# Nanobody substitutions against a Streptomyces ArsC/Spx/MgsR family protein

Target, an ArsC/Spx/MgsR family protein from Streptomyces: MEIWINPACSKCRSALTLLDAEGADYTVRRYLEDVPSEDEIREVLGRLGLEPWDITRTSDALAKETGVRDLPREETDGARARWIAHLAAHPKLIQRPIITAEDGTAVVARSEEAVRDALLRSGGAGRE

Starting nanobody (the binder, numbered sequentially along its chain): EVQLVESGGGLVQAGGSLRLSCVASGIDVEESRLAWYRQPPGNERDWVATINPKTANYADSVKGRFTVSRDNAKNTLYLQMNSLEPEDTATYYCWDNDHKIWGQGTLVTVSS

Predicted complex (target, then binder):
């Protein structure tokens, strides 16, 4: 289990607190320091089953400053590639935390339910 | 009830081709976010491809060789695998992200 963390984010701290209480084994990716490549973002989007605009913090002041809101939201290779390049250049815009479970699937883990779902898929009892 | 049933696995020589099928019930594949994963023998399950309603996203290791598609009339997701390599040997699974449901898997063995 890998988790993409911004330590300043309360949702990230809540997710780690829950994982620690459950005795989970995980690795931390500090994605603002160890910035994901475009290929890594594309892979995590595939594991999430989401488009890049689904994981973009568009209400952040950086979104306005960098113009990400003006990018096309078409489900085309070209539009997706432009959004992914933008997120790689401005990783603060990536929604967090993101957990990749042991079964290879991922979630944007901003709720207790989402964190528990990732934990379940990482070797918890009752896999479905 | 959502169910996914994979088929089309088998033994194939390196450089060969194979098409996998994932027949769905309880969902419409046309509107669904579905994916293919694979689990090599003795290894973790890993992502292969995801299909959204209009486009697909591929792992770098299969890009250009594998193609995901739908047949909405048969409610079926396909994985066309070309230029197969021994490293493609795995059990292949269909995944429904929205319902968190796995298929049972189909084994692909690529011999050198």
């Amino acid at each position: 289990m890998e988790i993409w963390i911004n330590p300043a984010c309360s949702k990230c701290r809540s997710a780690l607190t829950l994982l620690d209480a459950e005795g989970a084994d995980y690795t931390v990716r500090r994605y603002l320091e160890d910035v994901p490549s475009e290929d890594e973002i594309r892979e995590v989007l595939g594991r999430l089953g989401l488009e890049p605009w689904d994981i973009t913090r568009t209400s952040d002041a950086l979104a306005k400053e960098t113009g990400v809101r003006d990018l096309p939201r078409e489900e085309t290779d070209g539009a997706r590639a432009r959004w992914i390049a933008h997120l790689a250049a401005h990783p603060k815009l990536i929604q967090r935390p993101i957990i990749t479970a042991e079964d290879g699937t991922a979630v944007v883990a901003r709720s207790e339910e989402a964190v528990r779902d990732a934990l379940l898929r990482s070797g918890g009892a009752g896999r479905e | 009830e959502v169910q996914l049933v994979e088929s089309g696995g088998g033994l194939v020589q390196a450089g060969g081709s194979l098409r996998l099928s994932c027949v769905a019930s309880g969902i419409d594949v046309e509107e669904s976010r579905l994916a293919w994963y694979r689990q090599p023998p003795g290894n973790e399950r890993d992502w292969v491809a995801t299909i959204n309603p209009k486009t697909a996203n591929y792992a770098d290791s299969v890009k250009g060789r594998f193609t995901v598609s739908r047949d909405n009339a048969k409610n079926t997701l396909y994985l066309q695998m070309n230029s197969l390599e021994p490293e493609d040997t795995a059990t292949y699974y269909c995944w429904d992200n929205d319902h968190k449901i796995w298929g049972q898997g189909t084994l692909v063995t690529v011999s050198s």

All structures and effects described here are computed predictions and have not been verified by measurement.

1. Arg33→Tyr changed a CDR1 residue of the binder that hydrogen-bonded to the backbone of target Gly49 and formed a salt bridge with target Asp54. The mutation severely compromised predicted affinity, and the starting sequence remained the working design. The complex could not be modelled with confidence, so the tyrosine's contacts were unknown. A rigid, neutral ring was probably a poor substitute for arginine's flexible hydrogen-bond donor.

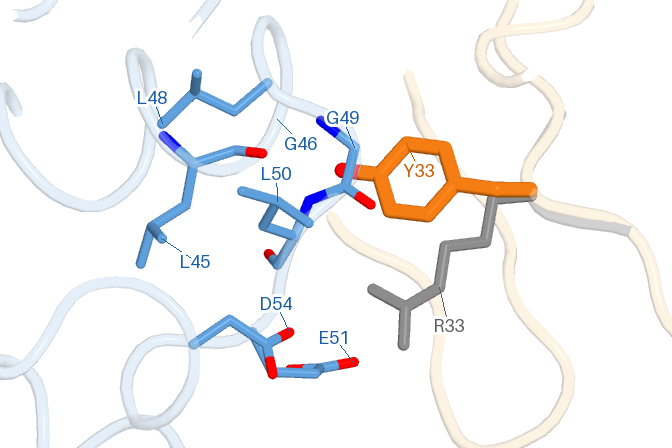
Arg33→Tyr laid onto the starting pose near Gly49 and Asp54, with the old side chain gray, the new one orange and target residues blue. Dashes in these pictures mark polar contacts in a single prediction; the discussion ignores those that don't recur across predictions.

2. Pro53→Arg replaced a CDR2 proline that only grazed target Glu75. Calculations indicated that it favored complex formation, and it was carried into the working design. The arginine formed a salt bridge with Glu75, while binder Lys54 stopped packing against that residue. A long, positive side chain probably suited this acidic target loop.

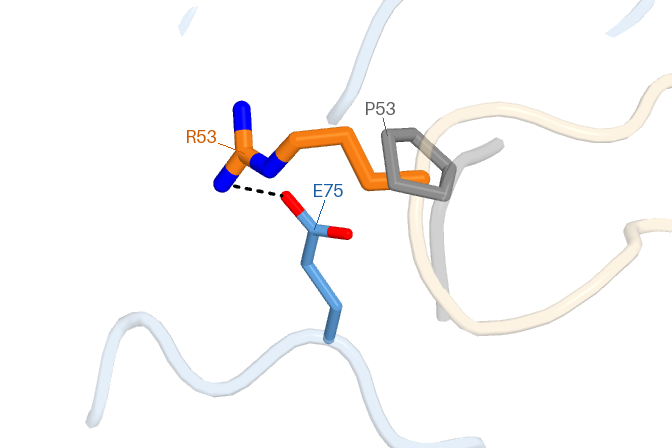
Pro53→Arg beside target Glu75.

3. Tyr58→Glu altered a CDR2 residue whose backbone hydrogen-bonded to target Arg42. The substitution left predicted binding about the same and was not kept. Glutamate made the same bond, which needs no particular side chain and probably explains the tolerance.

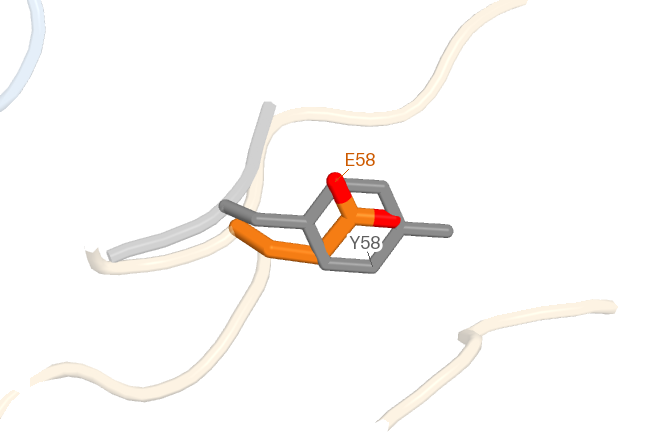
Tyr58→Glu, with no target residue close enough to be drawn.

4. Asn97→Pro replaced a CDR3 residue that hydrogen-bonded to the backbone of target Leu48. This binder likely ranked below the working design and was dropped. Proline lay against target Gly49 instead, and binder Asp46 lost its salt bridge with target Arg47. Proline cannot donate a hydrogen bond and restricts the backbone, and either property could have contributed.

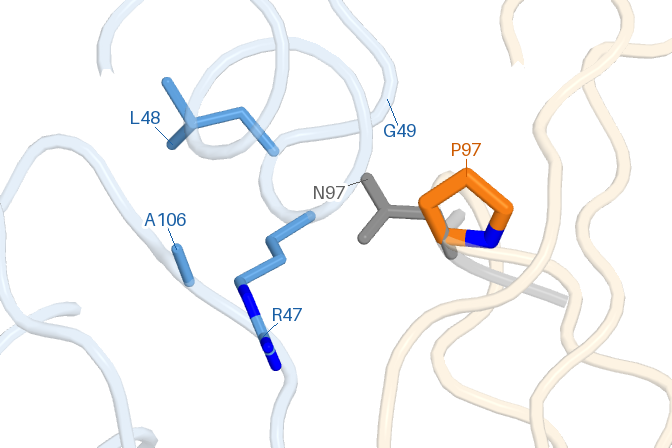
Asn97→Pro near target Arg47, Leu48 and Gly49.

5. Lys100→Trp changed a CDR3 lysine that sat near the like charge of target Arg121. Much weaker binding was computed, and the lysine stayed. Tryptophan packed against target Asp117 and Arg121, while binder Trp95 lost its contact with Arg121. Covering these charged helix residues with a bulky ring may have cost more than removing the repulsion saved.

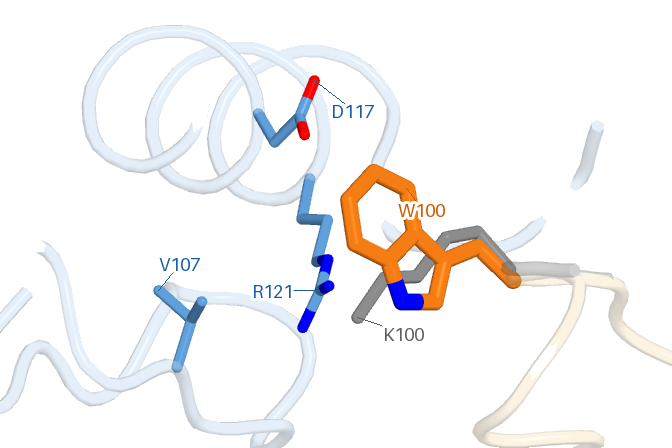
Lys100→Trp near target Val107, Asp117 and Arg121.

6. Asn57→Glu altered a CDR2 residue that rested against target Arg42 and hydrogen-bonded to its backbone. The mutation compromised predicted affinity and was discarded. Glutamate formed a salt bridge with Arg42 but gave up the backbone bond, and binder Asn52 lost its hydrogen bond to target Glu51. The new ion pair apparently did not repay the cost of placing a carboxylate in this site.

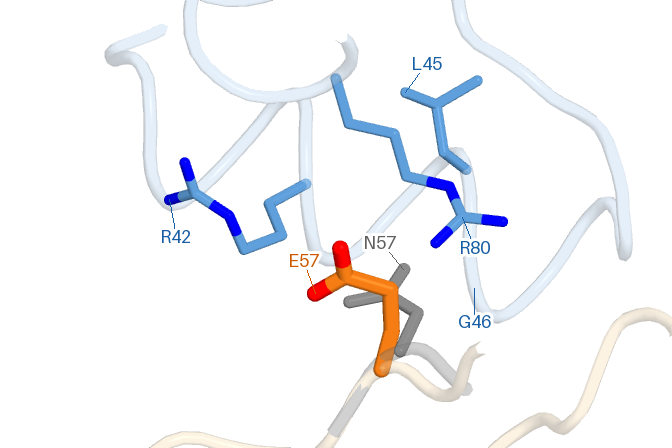
Asn57→Glu among target Arg42, Leu45, Gly46 and Arg80.

7. Arg33→Gln replaced an arginine that, in the working design's model, only brushed target Gly49 and Leu50. Calculations indicated that it strongly disfavored complex formation, so arginine was retained. As with tyrosine, no reliable pose emerged. Arginine's sparse contacts did not explain so large a loss, although its charge or reach may have mattered.

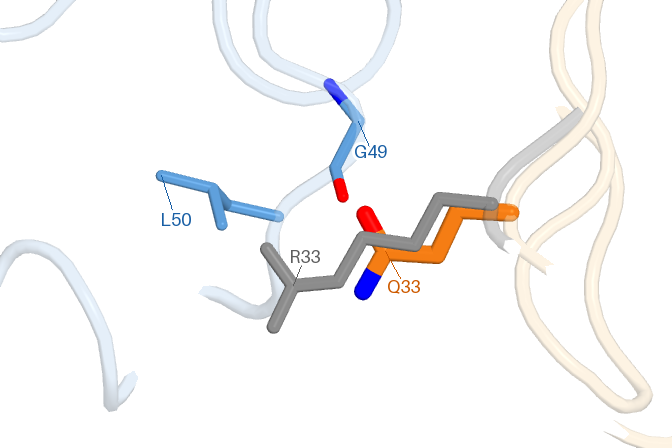
Arg33→Gln near target Gly49 and Leu50.

8. Asn57→Tyr changed the binder asparagine that lay against target Arg42 and bonded to its backbone. The substitution greatly improved predicted binding and joined Arg53 in the working design. Tyrosine packed against target Arg42, Leu45, Gly46 and Arg80 and hydrogen-bonded to the backbones of Leu45, Gly46 and Leu50. In the binder framework, Tyr37 gained contact with target Arg47 and Trp47 with target Arg42, although Asp46 lost its salt bridge. The ring probably filled a hollow beside the target helix that asparagine had left largely empty.

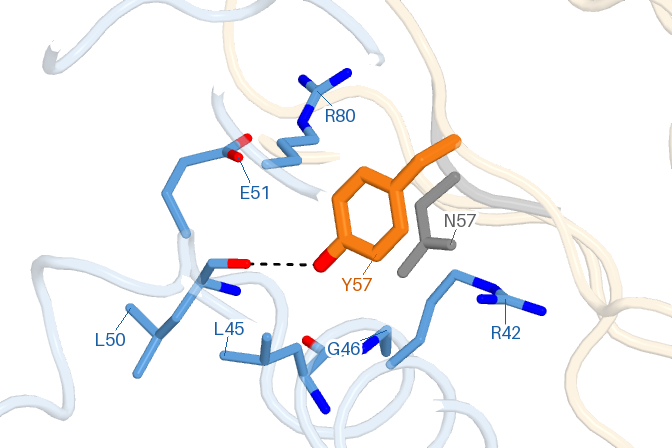
Asn57→Tyr among target Arg42, Leu45, Gly46, Leu50 and Arg80.

9. Lys100→Arg exchanged the positive binder residue near target Arg121 for another. This binder likely ranked alongside the working design and was not adopted. Arginine added a salt bridge with target Asp117 and a hydrogen bond from its own backbone to Arg121, but the like charges remained close. Such exposed polar contacts may have been worth little.

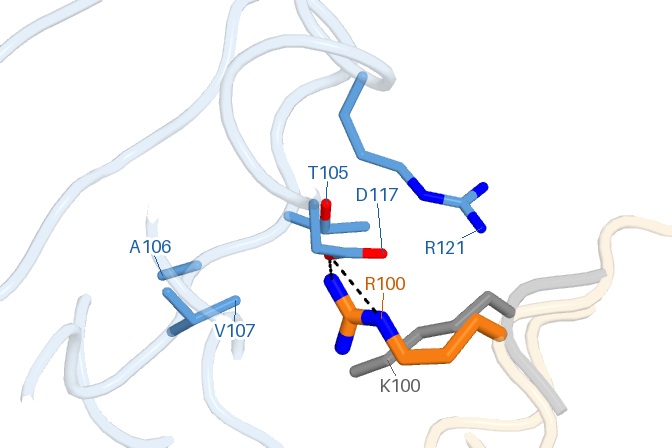
Lys100→Arg near target Thr105, Asp117 and Arg121.

10. Tyr57→Val removed the binder ring that touched target Arg42, Leu45, Gly46 and Arg80, along with its hydrogen bonds to the target backbone. Weaker binding was computed, and tyrosine stayed. Valine reached only Arg80, and the framework contacts gained with tyrosine disappeared. A small hydrophobic side chain was apparently too short to fill the site.

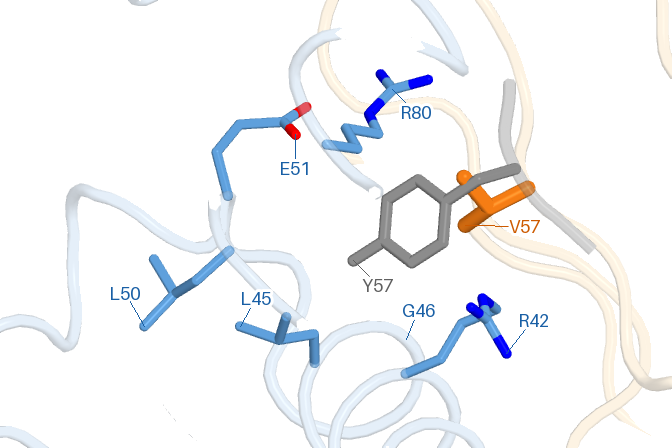
Tyr57→Val near target Arg42, Leu45, Gly46 and Arg80.

11. Arg33→Asn shortened a binder residue that, in the current working design, hydrogen-bonded to the backbone of target Gly49. The mutation severely compromised predicted affinity and was dropped. Asparagine touched Gly49 without bonding to it. Binder Asn52 bonded to Gly49 in place of target Glu51, and binder Arg53 and Tyr57 each lost a hydrogen bond. This suggested that Arg33 also helped to position CDR2.

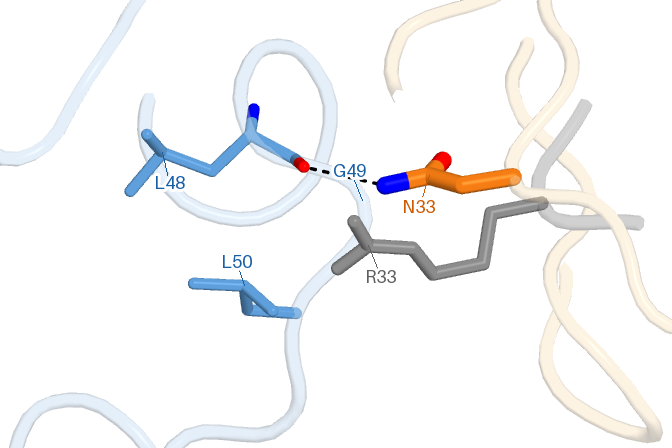
Arg33→Asn near target Leu48, Gly49 and Leu50.

12. Thr55→Ala trimmed a CDR2 residue that hydrogen-bonded to the backbone of target Glu75 and, through both its side chain and its backbone, to target Arg80. Calculations indicated that it disfavored complex formation, so threonine was kept. Alanine preserved only the bond from its backbone to Arg80, and binder Tyr57 lost its bonds to target Leu45 and Gly46. The hydroxyl probably helped to hold this stretch of the loop in place.

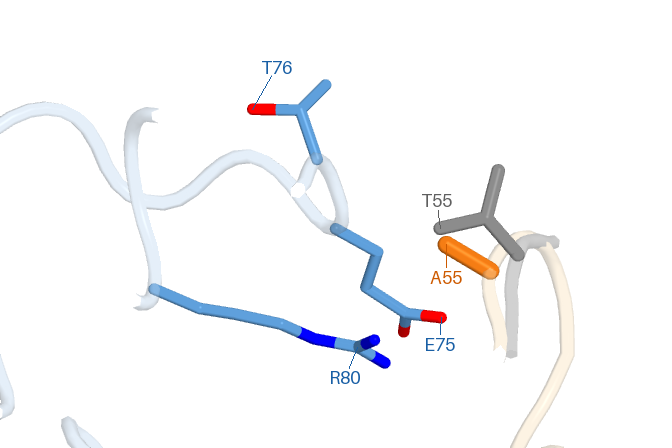
Thr55→Ala beside target Glu75, Thr76 and Arg80.

13. Tyr57→Phe removed the hydroxyl from the binder residue that bonded to the backbones of target Leu45, Gly46 and Leu50. The substitution left predicted binding about the same, and the working design kept tyrosine. Phenylalanine lost those bonds but still packed against target Arg42, Leu45, Gly46 and Arg80. The benefit of tyrosine therefore seemed to come mainly from its ring.

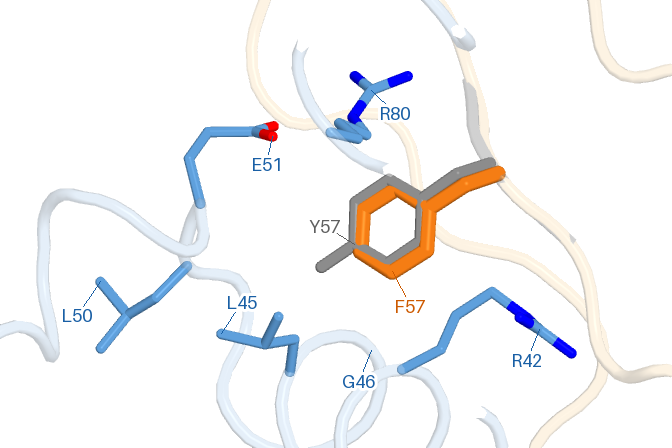
Tyr57→Phe among target Arg42, Leu45, Gly46 and Arg80.

14. Arg33→Pro replaced the CDR1 arginine that bonded to the backbone of target Gly49. This binder likely ranked below the working design and was set aside. Proline made only marginal contact with Gly49, and the missing hydrogen bond probably contributed. The contacts did not show why the loss was smaller than with asparagine.

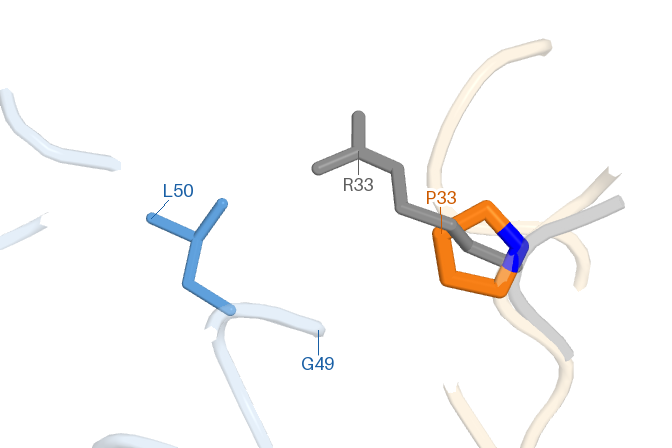
Arg33→Pro near target Gly49 and Leu50.

15. Asn52→Asp put a negative charge on a CDR2 residue that packed against target Leu50 and hydrogen-bonded to its backbone and to target Glu51. Much weaker binding was computed, and asparagine stayed. Aspartate lost these contacts and sat near the negative charges of target Glu51 and Glu75. Since the two side chains are nearly the same shape, repulsion and the loss of the amide donor were the likely causes.

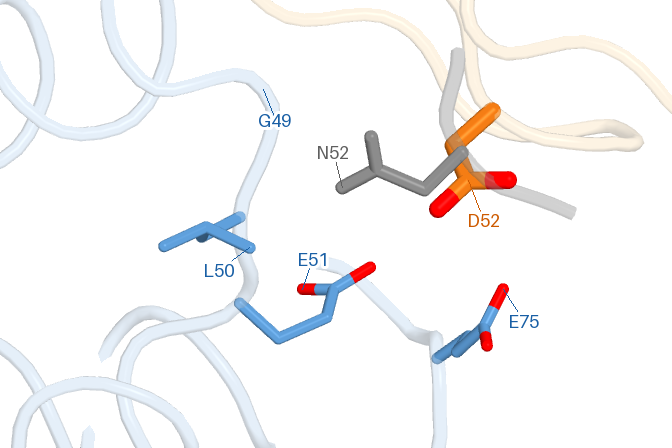
Asn52→Asp near target Leu50, Glu51 and Glu75.

16. Tyr57→Arg replaced the binder ring lying among target Arg42, Leu45, Gly46 and Arg80. The mutation severely compromised predicted affinity and was not kept. Arginine bonded to the backbone of target Leu50 and formed a salt bridge with target Glu51, but it lay against the like-charged Arg80 and no longer packed on Arg42, Leu45 or Gly46. Binder Arg53 and Lys54 also lost their backbone bonds to target Glu75. Repulsion and lost packing probably outweighed the salt bridge.

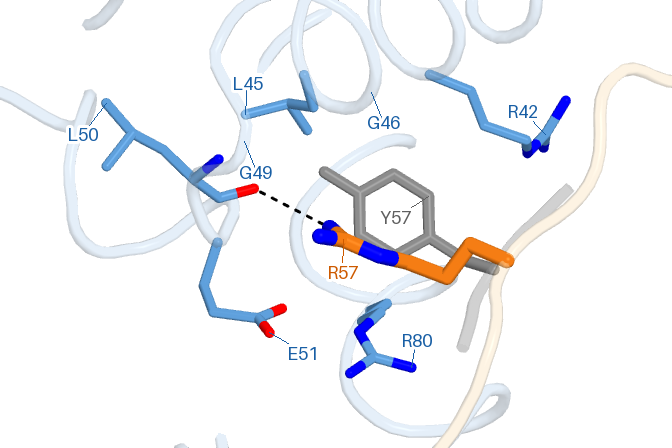
Tyr57→Arg near target Arg42, Leu50, Glu51 and Arg80.

The best design overall was Pro53→Arg + Asn57→Tyr, which had a confidently modelled interface and was predicted to bind far better than the starting nanobody.

Final sequence: EVQLVESGGGLVQAGGSLRLSCVASGIDVEESRLAWYRQPPGNERDWVATINRKTAYYADSVKGRFTVSRDNAKNTLYLQMNSLEPEDTATYYCWDNDHKIWGQGTLVTVSS

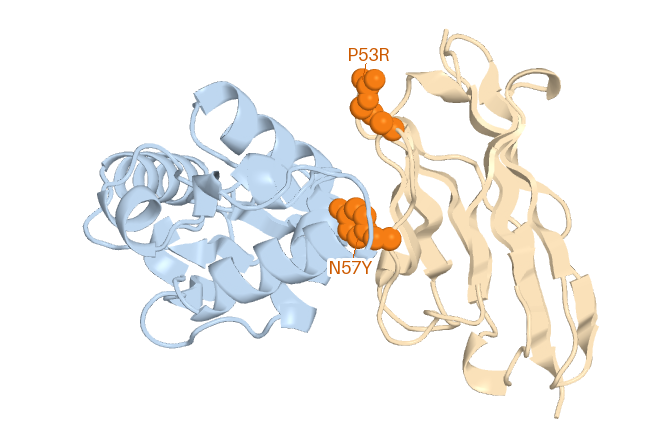
The final complex, with the target pale blue, the binder pale orange and the substituted Arg53 and Tyr57 side chains as orange spheres.

The predictions favored an interface built around CDR2, with a neutral aromatic ring at binder position 57 filling the site formed by target Arg42, Leu45, Gly46 and Arg80. Tyrosine and phenylalanine served about equally, whereas smaller or charged side chains fared worse, even when they made salt bridges. Facing target Glu51 and Glu75, the predictions favored a neutral hydrogen-bond donor at binder position 52 and arginine over proline at 53, although the final model showed Arg53 bonding to Glu75 only through its backbone. They also favored the hydroxyl of binder Thr55 beside target Arg80.

Along the target backbone at Leu48 and Gly49, the predictions favored keeping binder Asn97 and especially Arg33, where every replacement lowered predicted binding. Binder position 58 tolerated glutamate, and position 100 accepted lysine or arginine. Binder Tyr37, Trp47, Thr50, Trp95 and Trp102 also contacted the target but were never varied. The changes to avoid, on these predictions, were a charge at 57, an acid at 52, proline at 97, tryptophan at 100 and loss of the arginine at 33.